The target was a STAS domain-containing protein from Nitrospira, of which the sequence shown may be a single domain. The starting design was a helical minibinder of 64 residues.

Target sequence: MYVDQRHLGDVVILDCCGRFDETDHSNFMNQIENLQGQGLTTVVLNLTSLYFLDPKVISLLHFAHEFLQSSGGSLSLVSPLSAVQNELNLANIPDSIPTYPTLYDALHRPYTFDKKNTPVAETALA

Starting design: SEEGMLRFLRRVAYVDPELRSDPFILRFSLRQLDKLERKYGKEDEEKRELREELERKLREAEAQ

Folding the sequences together gives this model.
Amino acid sequence: MYVDQRHLGDVVILDCCGRFDETDHSNFMNQIENLQGQGLTTVVLNLTSLYFLDPKVISLLHFAHEFLQSSGGSLSLVSPLSAVQNELNLANIPDSIPTYPTLYDALHRPYTFDKKNTPVAETALA
Amino acid sequence: SEEGMLRFLRRVAYVDPELRSDPFILRFSLRQLDKLERKYGKEDEEKRELREELERKLREAEAQ
Repeated sequence: MYVDQRHLGDVVILDCCGRFDETDHSNFMNQIENLQGQGLTTVVLNLTSLYFLDPKVISLLHFAHEFLQSSGGSLSLVSPLSAVQNELNLANIPDSIPTYPTLYDALHRPYTFDKKNTPVAETALA
Repeated sequence: SEEGMLRFLRRVAYVDPELRSDPFILRFSLRQLDKLERKYGKEDEEKRELREELERKLREAEAQ
């Protein structure tokens, strides 16, 4: 996987390209840890150019999200691809990690990011 | 925050069997505990116990 990092104010965007699998664990978490050490804990993982996500990576996404939350931040996902989005849906990722169809939506939905900032309509009708 | 990080590390050490059996997660968590102790500079019986448990689990995971 190739990862490009962009900064938009206090938000960091990780542009992920190619395939995300177990061999990417260290590089991914090293970037998350370095950002956390800089106080940059609001992270958007842009999966738009990702063509494969290994199911074994799901636990790593949860771990990264919890790690960022421990520092007052969060992880968000941008996932428009049908194959990658299907894998995320099978793992119920959108129930626990904010997921958006476009980068624009992820960046223009500014919340006070705490654990309660989930859209009521999508969670209230389950 | 220090409380948020300690809660996270306790989850790794005591609660989630998948996390506490993974050498990568355990090493990452020990590094976070080291940073936490340097940043806040306070010796704590709980942090000592937490370190010992994480180190024990890491030795178990690496031995097999």

All structures were generated by a model, and the effects on binding were predicted from those interfaces rather than measured.

The binder lay against a helical face of the target, with Phe63 and Phe67 of the target near the middle of the site. From the binder's first helix, Met5 and Phe8 rested against target Phe67 and Ser70, while Arg11 formed a salt bridge with target Glu66. Leu19, in the second helix, touched target Phe63. The third helix supplied the nonpolar Phe24, Ile25 and Phe28, followed by Arg31, Gln32 and Lys35, which gathered around target Glu33. Each mutant was made from, and compared with, the best design up to that point, called the working design.

## Mutant 1: Q32Y

Gln32, in the binder's third helix, hydrogen-bonded to target Glu33 and lay against Phe67. Should Q32Y be adopted, the prediction was that the target would be held far more weakly.

The tyrosine kept the Phe67 contact but hydrogen-bonded to target Gln36 instead, and binder Phe24 gained a contact with target Leu60. These contacts did not explain so large a loss, although the bulky ring may have altered how the helix sat.

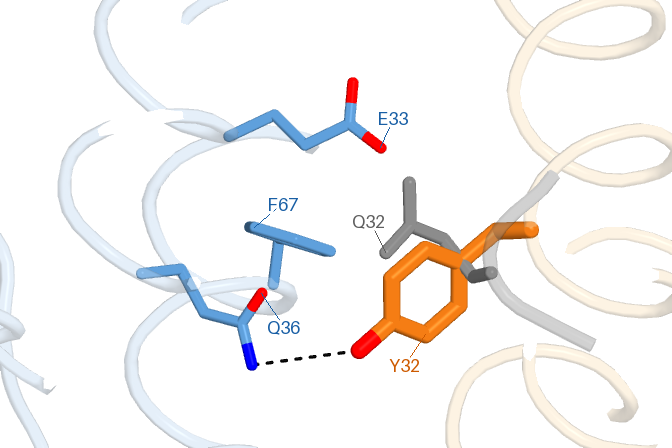
Q32Y beside target Glu33, Gln36 and Phe67, with the old side chain in gray, the new one in orange and target residues in blue. The close-ups each come from a single predicted structure, whose polar contacts are dashed; a bond that most other predictions lack is treated as absent in the text.

## Mutant 2: R31Q

Binder Arg31, also in the third helix, leaned against target Glu33 and formed a salt bridge with it. According to the model, R31Q likely diminished binding by a wide margin.

The mutant could not be placed reliably on the target. Glutamine can donate hydrogen bonds but is shorter and uncharged, so losing the ion pair was a plausible cause.

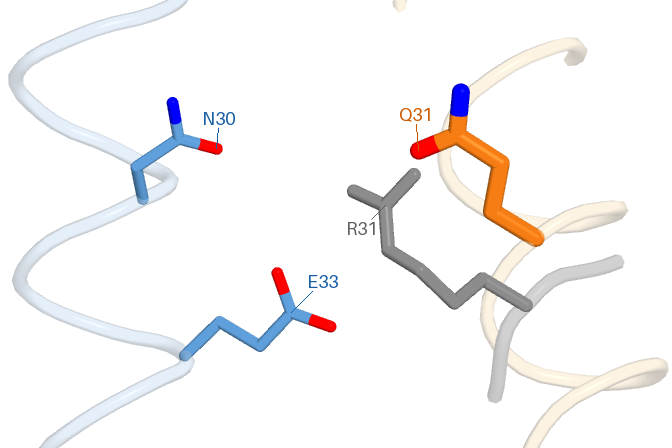
R31Q with target Asn30 and Glu33.

## Mutant 3: F8W

Phe8, in the binder's first helix, contacted target Phe63, Glu66, Phe67 and Ser70. The computed call for F8W was that binding was sharply down.

No dependable arrangement of the complex emerged. Tryptophan preserves aromatic character, which suggested that its larger double ring did not fit a space already well filled by phenylalanine.

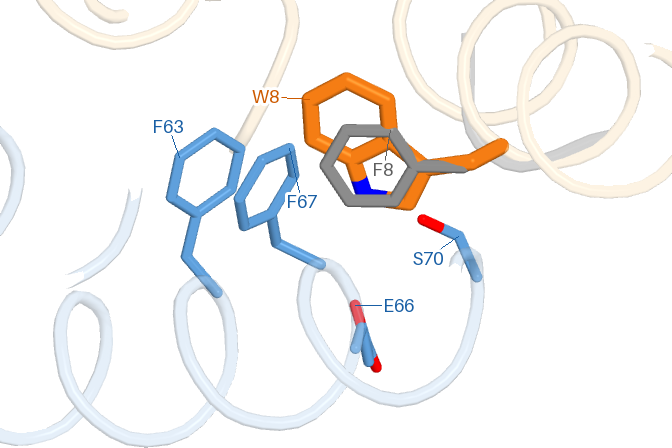
F8W among target Phe63, Glu66, Phe67 and Ser70.

## Mutant 4: R31V

This mutation put a short, branched, nonpolar side chain in place of the arginine paired with target Glu33. In the calculation, R31V appeared to compromise binding severely.

Again the binder's position was uncertain. Polar and nonpolar replacements had now fared alike, pointing to what both lacked: a long, positively charged side chain able to reach the glutamate.

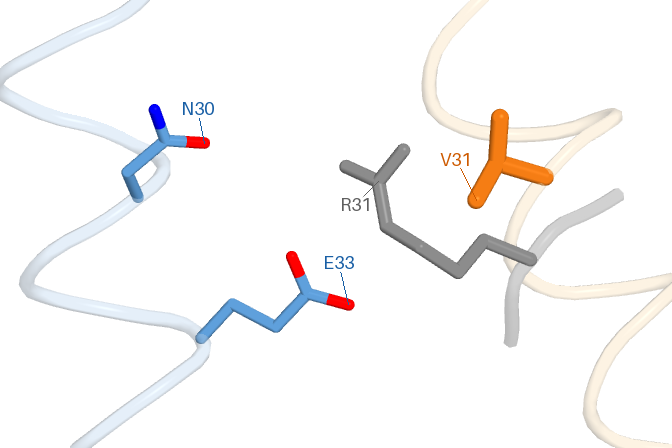
R31V with target Asn30 and Glu33.

## Mutant 5: F28H

Phe28, in the binder's third helix, lay among target Met29, Glu33, Phe63 and Phe67. As for F28H, it was predicted to hurt binding badly.

The model did not settle on a trustworthy complex. Histidine is smaller and more polar than phenylalanine, and was probably a poor partner for the methionine and aromatic rings around it.

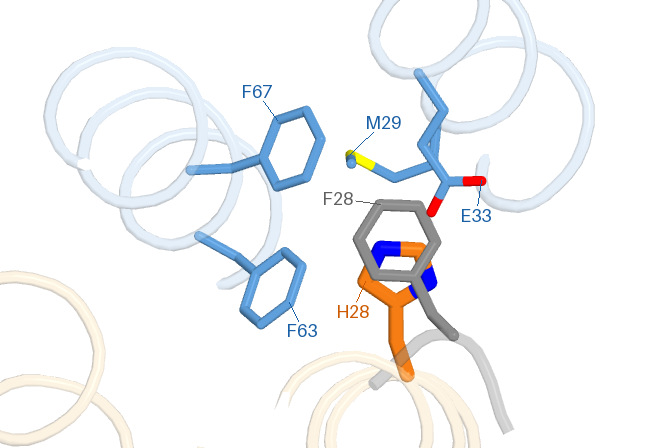
F28H among target Met29, Glu33, Phe63 and Phe67.

## Mutant 6: I25F

Ile25, in the binder's third helix, touched only Phe63 of the target. With I25F in place, the target was expected to be held much more tightly.

The new ring kept Phe63 and extended to target Ser59 and Leu60, while binder Glu18 gained a hydrogen bond to Ser59. The phenylalanine probably covered surface that isoleucine had been too short to reach. This mutant became the working design.

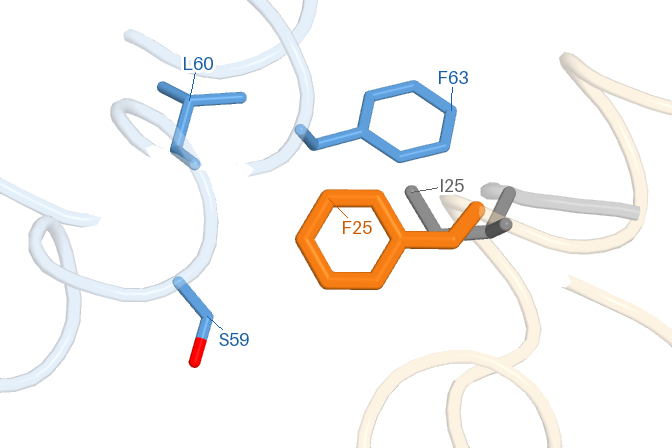
I25F beside target Ser59, Leu60 and Phe63.

## Mutant 7: F25W

The newly installed Phe25 spanned target Ser59, Leu60 and Phe63. The model indicated that F25W likely diminished binding greatly.

This mutant had no well-defined placement on the target. Taken with isoleucine and phenylalanine, the result suggested a size optimum, in which a single ring filled the space and a double ring overfilled it.

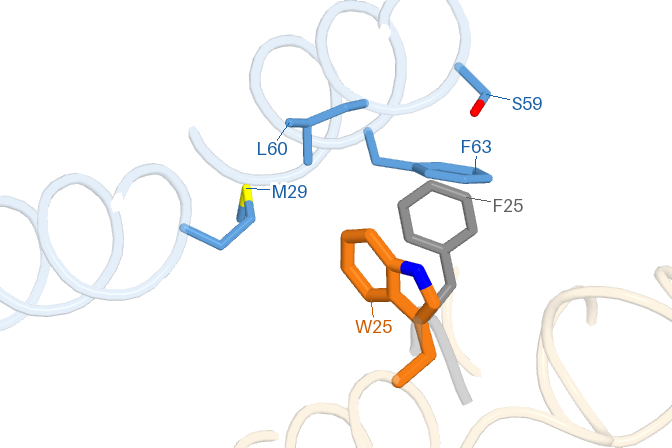
F25W with target Met29, Ser59, Leu60 and Phe63.

## Mutant 8: E18T

Glu18, in the binder's second helix, hydrogen-bonded to target Ser59 in the working design. For E18T, predicted binding came out essentially flat.

The shorter threonine only grazed Ser59, so the hydrogen bond seemed to contribute little. Without a gain, the mutation was not carried forward.

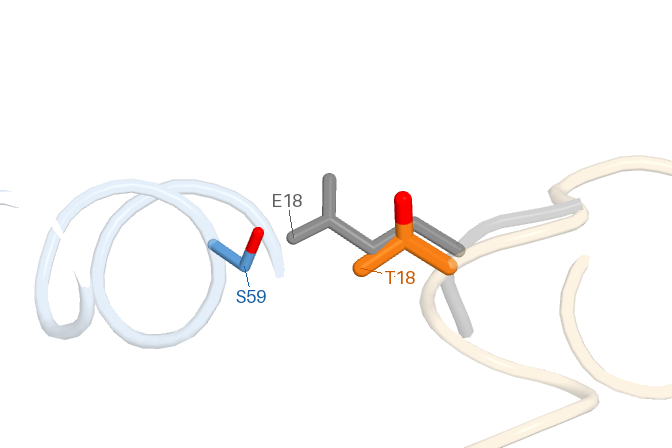
E18T near target Ser59.

## Mutant 9: F28H

The histidine substitution was repeated, now alongside Phe25, at the binder position that contacted target Met29, Glu33, Phe63 and Phe67. Per the computation, F28H appeared to compromise binding heavily.

This time a complex could be modelled, in which His28 retained Met29, Phe63 and Phe67 but lost Glu33. Touching much the same neighbors was apparently not enough, perhaps because burying a polar ring carries a cost in lost hydration.

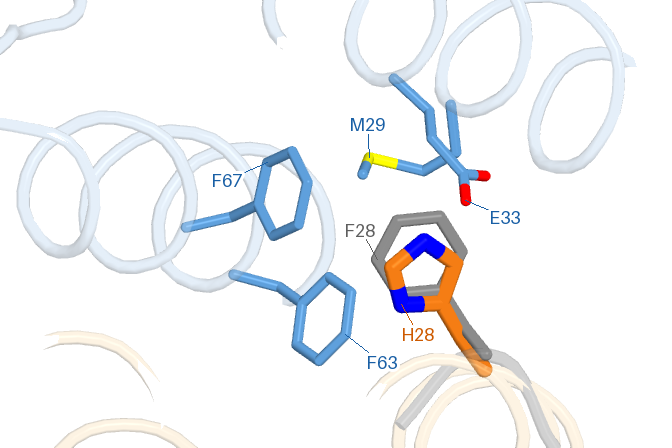
F28H in the Phe25 background, with target Met29, Glu33, Phe63 and Phe67.

## Mutant 10: F28Q

Here a flexible amide replaced the binder ring that lay between target Met29, Glu33, Phe63 and Phe67. Turning to the prediction, F28Q hurt binding substantially.

Gln28 kept only the contact with Phe63. A narrow, polar side chain probably could not replace the broad hydrophobic face of phenylalanine.

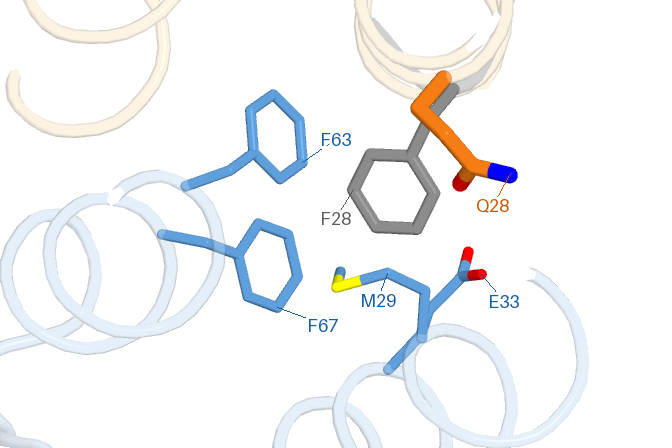
F28Q among target Met29, Glu33, Phe63 and Phe67.

## Mutant 11: E18I

Binder Glu18, the hydrogen-bond partner of target Ser59, was replaced with a nonpolar residue. Were E18I adopted, the target would be held about equally tightly, by the model's estimate.

Isoleucine, like threonine, made only glancing contact with Ser59. Charged, polar and nonpolar side chains had all performed similarly, marking the position as probably peripheral. Glu18 was retained.

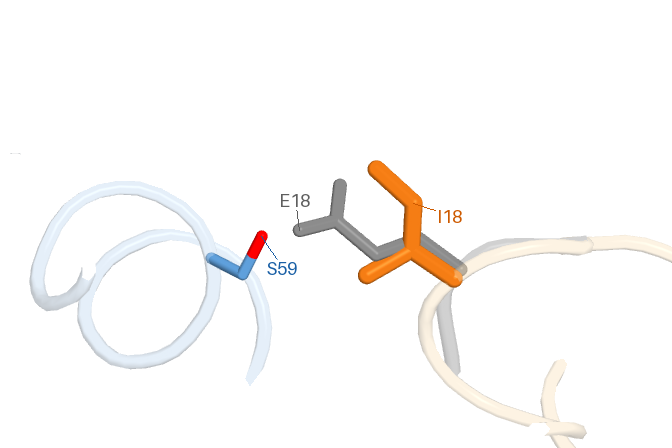
E18I near target Ser59.

## Mutant 12: F28G

This mutation removed the binder side chain that contacted target Met29, Glu33, Phe63 and Phe67. From the model's results, F28G likely weakened binding drastically.

The binder could not be positioned with confidence. Glycine would leave a gap in the interface and might also loosen the helix. Every replacement tried here had reduced the hydrophobic surface, the simplest explanation for their shared outcome.

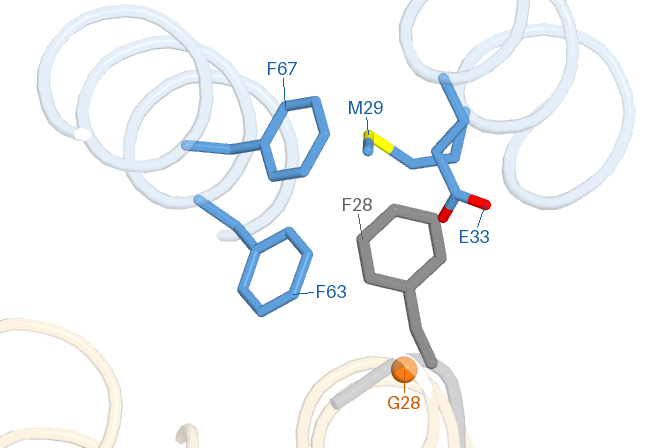
F28G with target Met29, Glu33, Phe63 and Phe67.

## Mutant 13: L19F

Leu19, in the binder's second helix, contacted target Phe63 alone. The call for L19F was that predicted binding was up.

Phe19 kept Phe63 and also reached target His62 and Glu66, although the hydrogen bond from binder Glu18 to target Ser59 was lost. The wider coverage by the ring probably outweighed that bond, which had already seemed dispensable. L19F joined I25F in the working design.

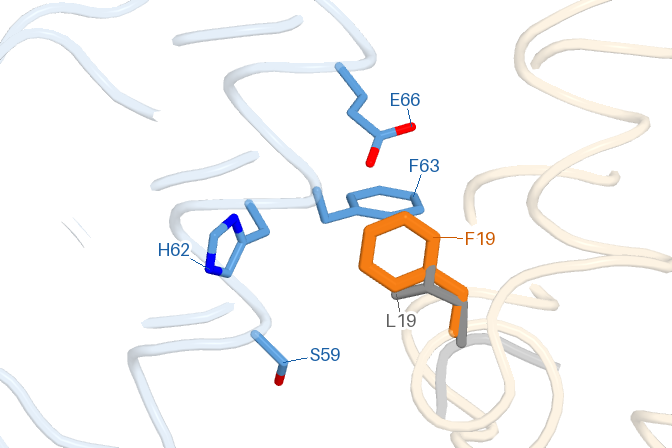
L19F beside target Ser59, His62, Phe63 and Glu66.

## Mutant 14: S1Y

Ser1, in the loop at the binder's N-terminus, had begun with a backbone hydrogen bond to target Ser70, but in the working design it merely brushed Ser70 and Ser71. As modelled, S1Y appeared to compromise binding to a large degree.

The tyrosine made equally faint contact with the same serines. The contacts therefore offered no explanation for the loss.

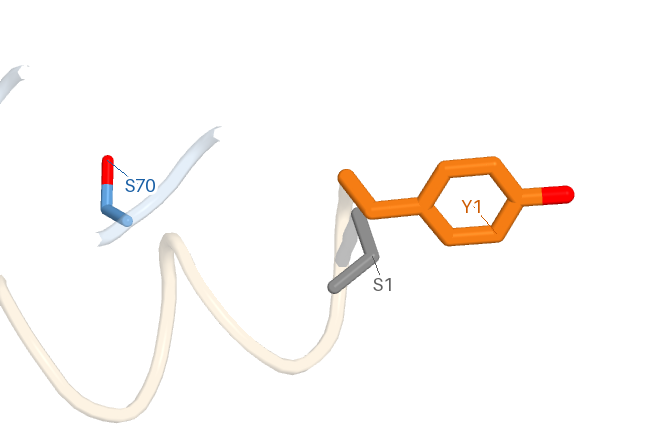
S1Y near target Ser70.

## Mutant 15: K35A

Lys35, in the binder's third helix, formed a salt bridge with target Glu33. In the case of K35A, predicted binding did not change appreciably.

The alanine made no persistent contact with the target. The contrast with position 31 suggested that Arg31 was the main partner of Glu33 and that the lysine was secondary. The working design kept Lys35.

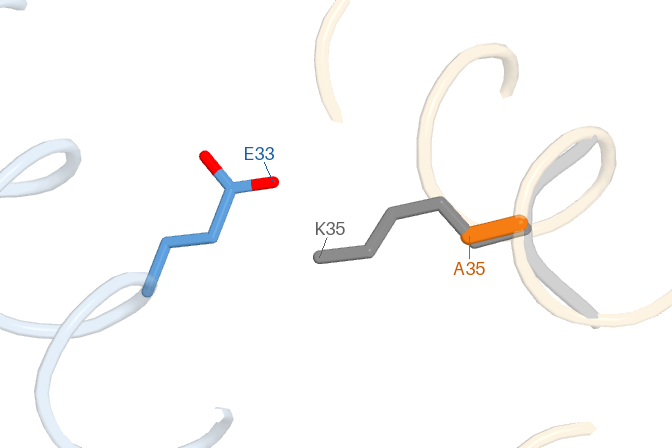
K35A near target Glu33.

## Mutant 16: G4S

Gly4, in the binder's first helix, was only marginally in contact with target Ser70. If G4S were adopted, the expected hold on the target would be much the same.

The serine settled against Ser70, but this small contact at the rim of the site apparently added little. The mutation was not kept.

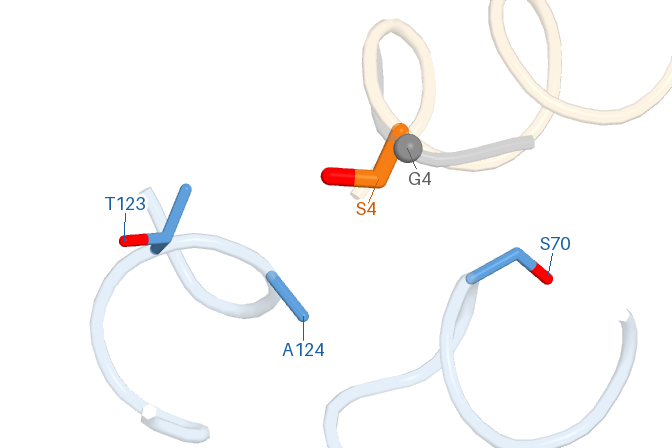
G4S with target Ser70, Thr123 and Ala124.

## Mutant 17: Q32E

Binder Gln32 still hydrogen-bonded to target Glu33 and rested against Phe67. By the model's account, Q32E likely had little or no effect on binding.

Glu32 lay against both residues, with its negative charge close to that of Glu33 and without the hydrogen bond. The nearby Arg31 and Lys35 of the binder may have offset the repulsion. Since glutamate matches glutamine in size and tyrosine does not, shape seemed to matter more here than the hydrogen bond. Gln32 was retained.

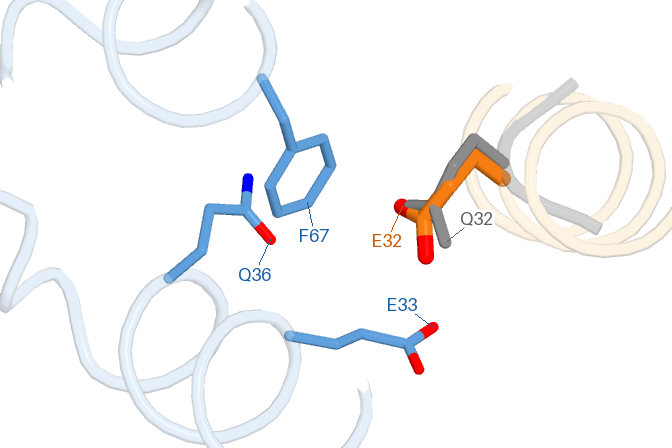
Q32E beside target Glu33, Gln36 and Phe67.

## The final design

The best design was L19F/I25F, which was predicted to bind far better than the starting design and had a confidently modelled interface.

Final design: SEEGMLRFLRRVAYVDPEFRSDPFFLRFSLRQLDKLERKYGKEDEEKRELREELERKLREAEAQ

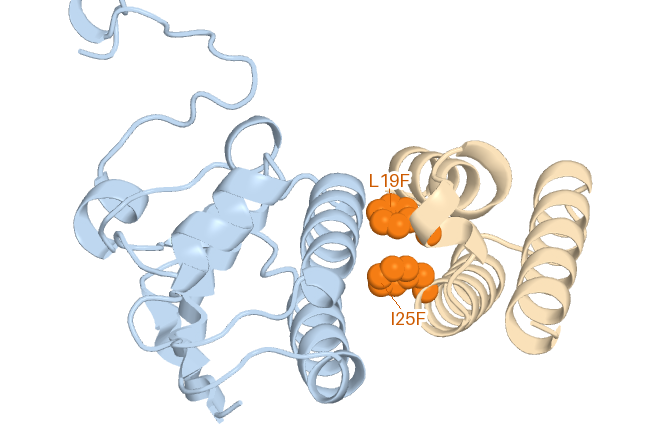
The whole final complex, with the target in pale blue, the binder in pale orange and the side chains that differ from the start as orange spheres.

## What the predictions favored

The predictions favored a cluster of binder phenylalanines around target Phe63. Phe8 and Phe28 covered both Phe63 and Phe67, Phe25 extended the interface to Ser59 and Leu60, and Phe19 extended it to His62 and Glu66. Both gains came from replacing an aliphatic side chain that touched only Phe63 with a ring that also reached its neighbors. Size had limits, however: tryptophan was disfavored at binder positions 8 and 25, as were polar residues and glycine at position 28.

Beside this cluster, the predictions favored keeping binder Arg31 paired with target Glu33, and a side chain of about glutamine's size at position 32. Binder positions 4, 18 and 35 tolerated the substitutions tried, whereas tyrosine at positions 1 and 32 was best avoided. Binder Met5, Arg11 and Phe24 also contacted the target in the final model, but they were never mutated, so their importance remained untested.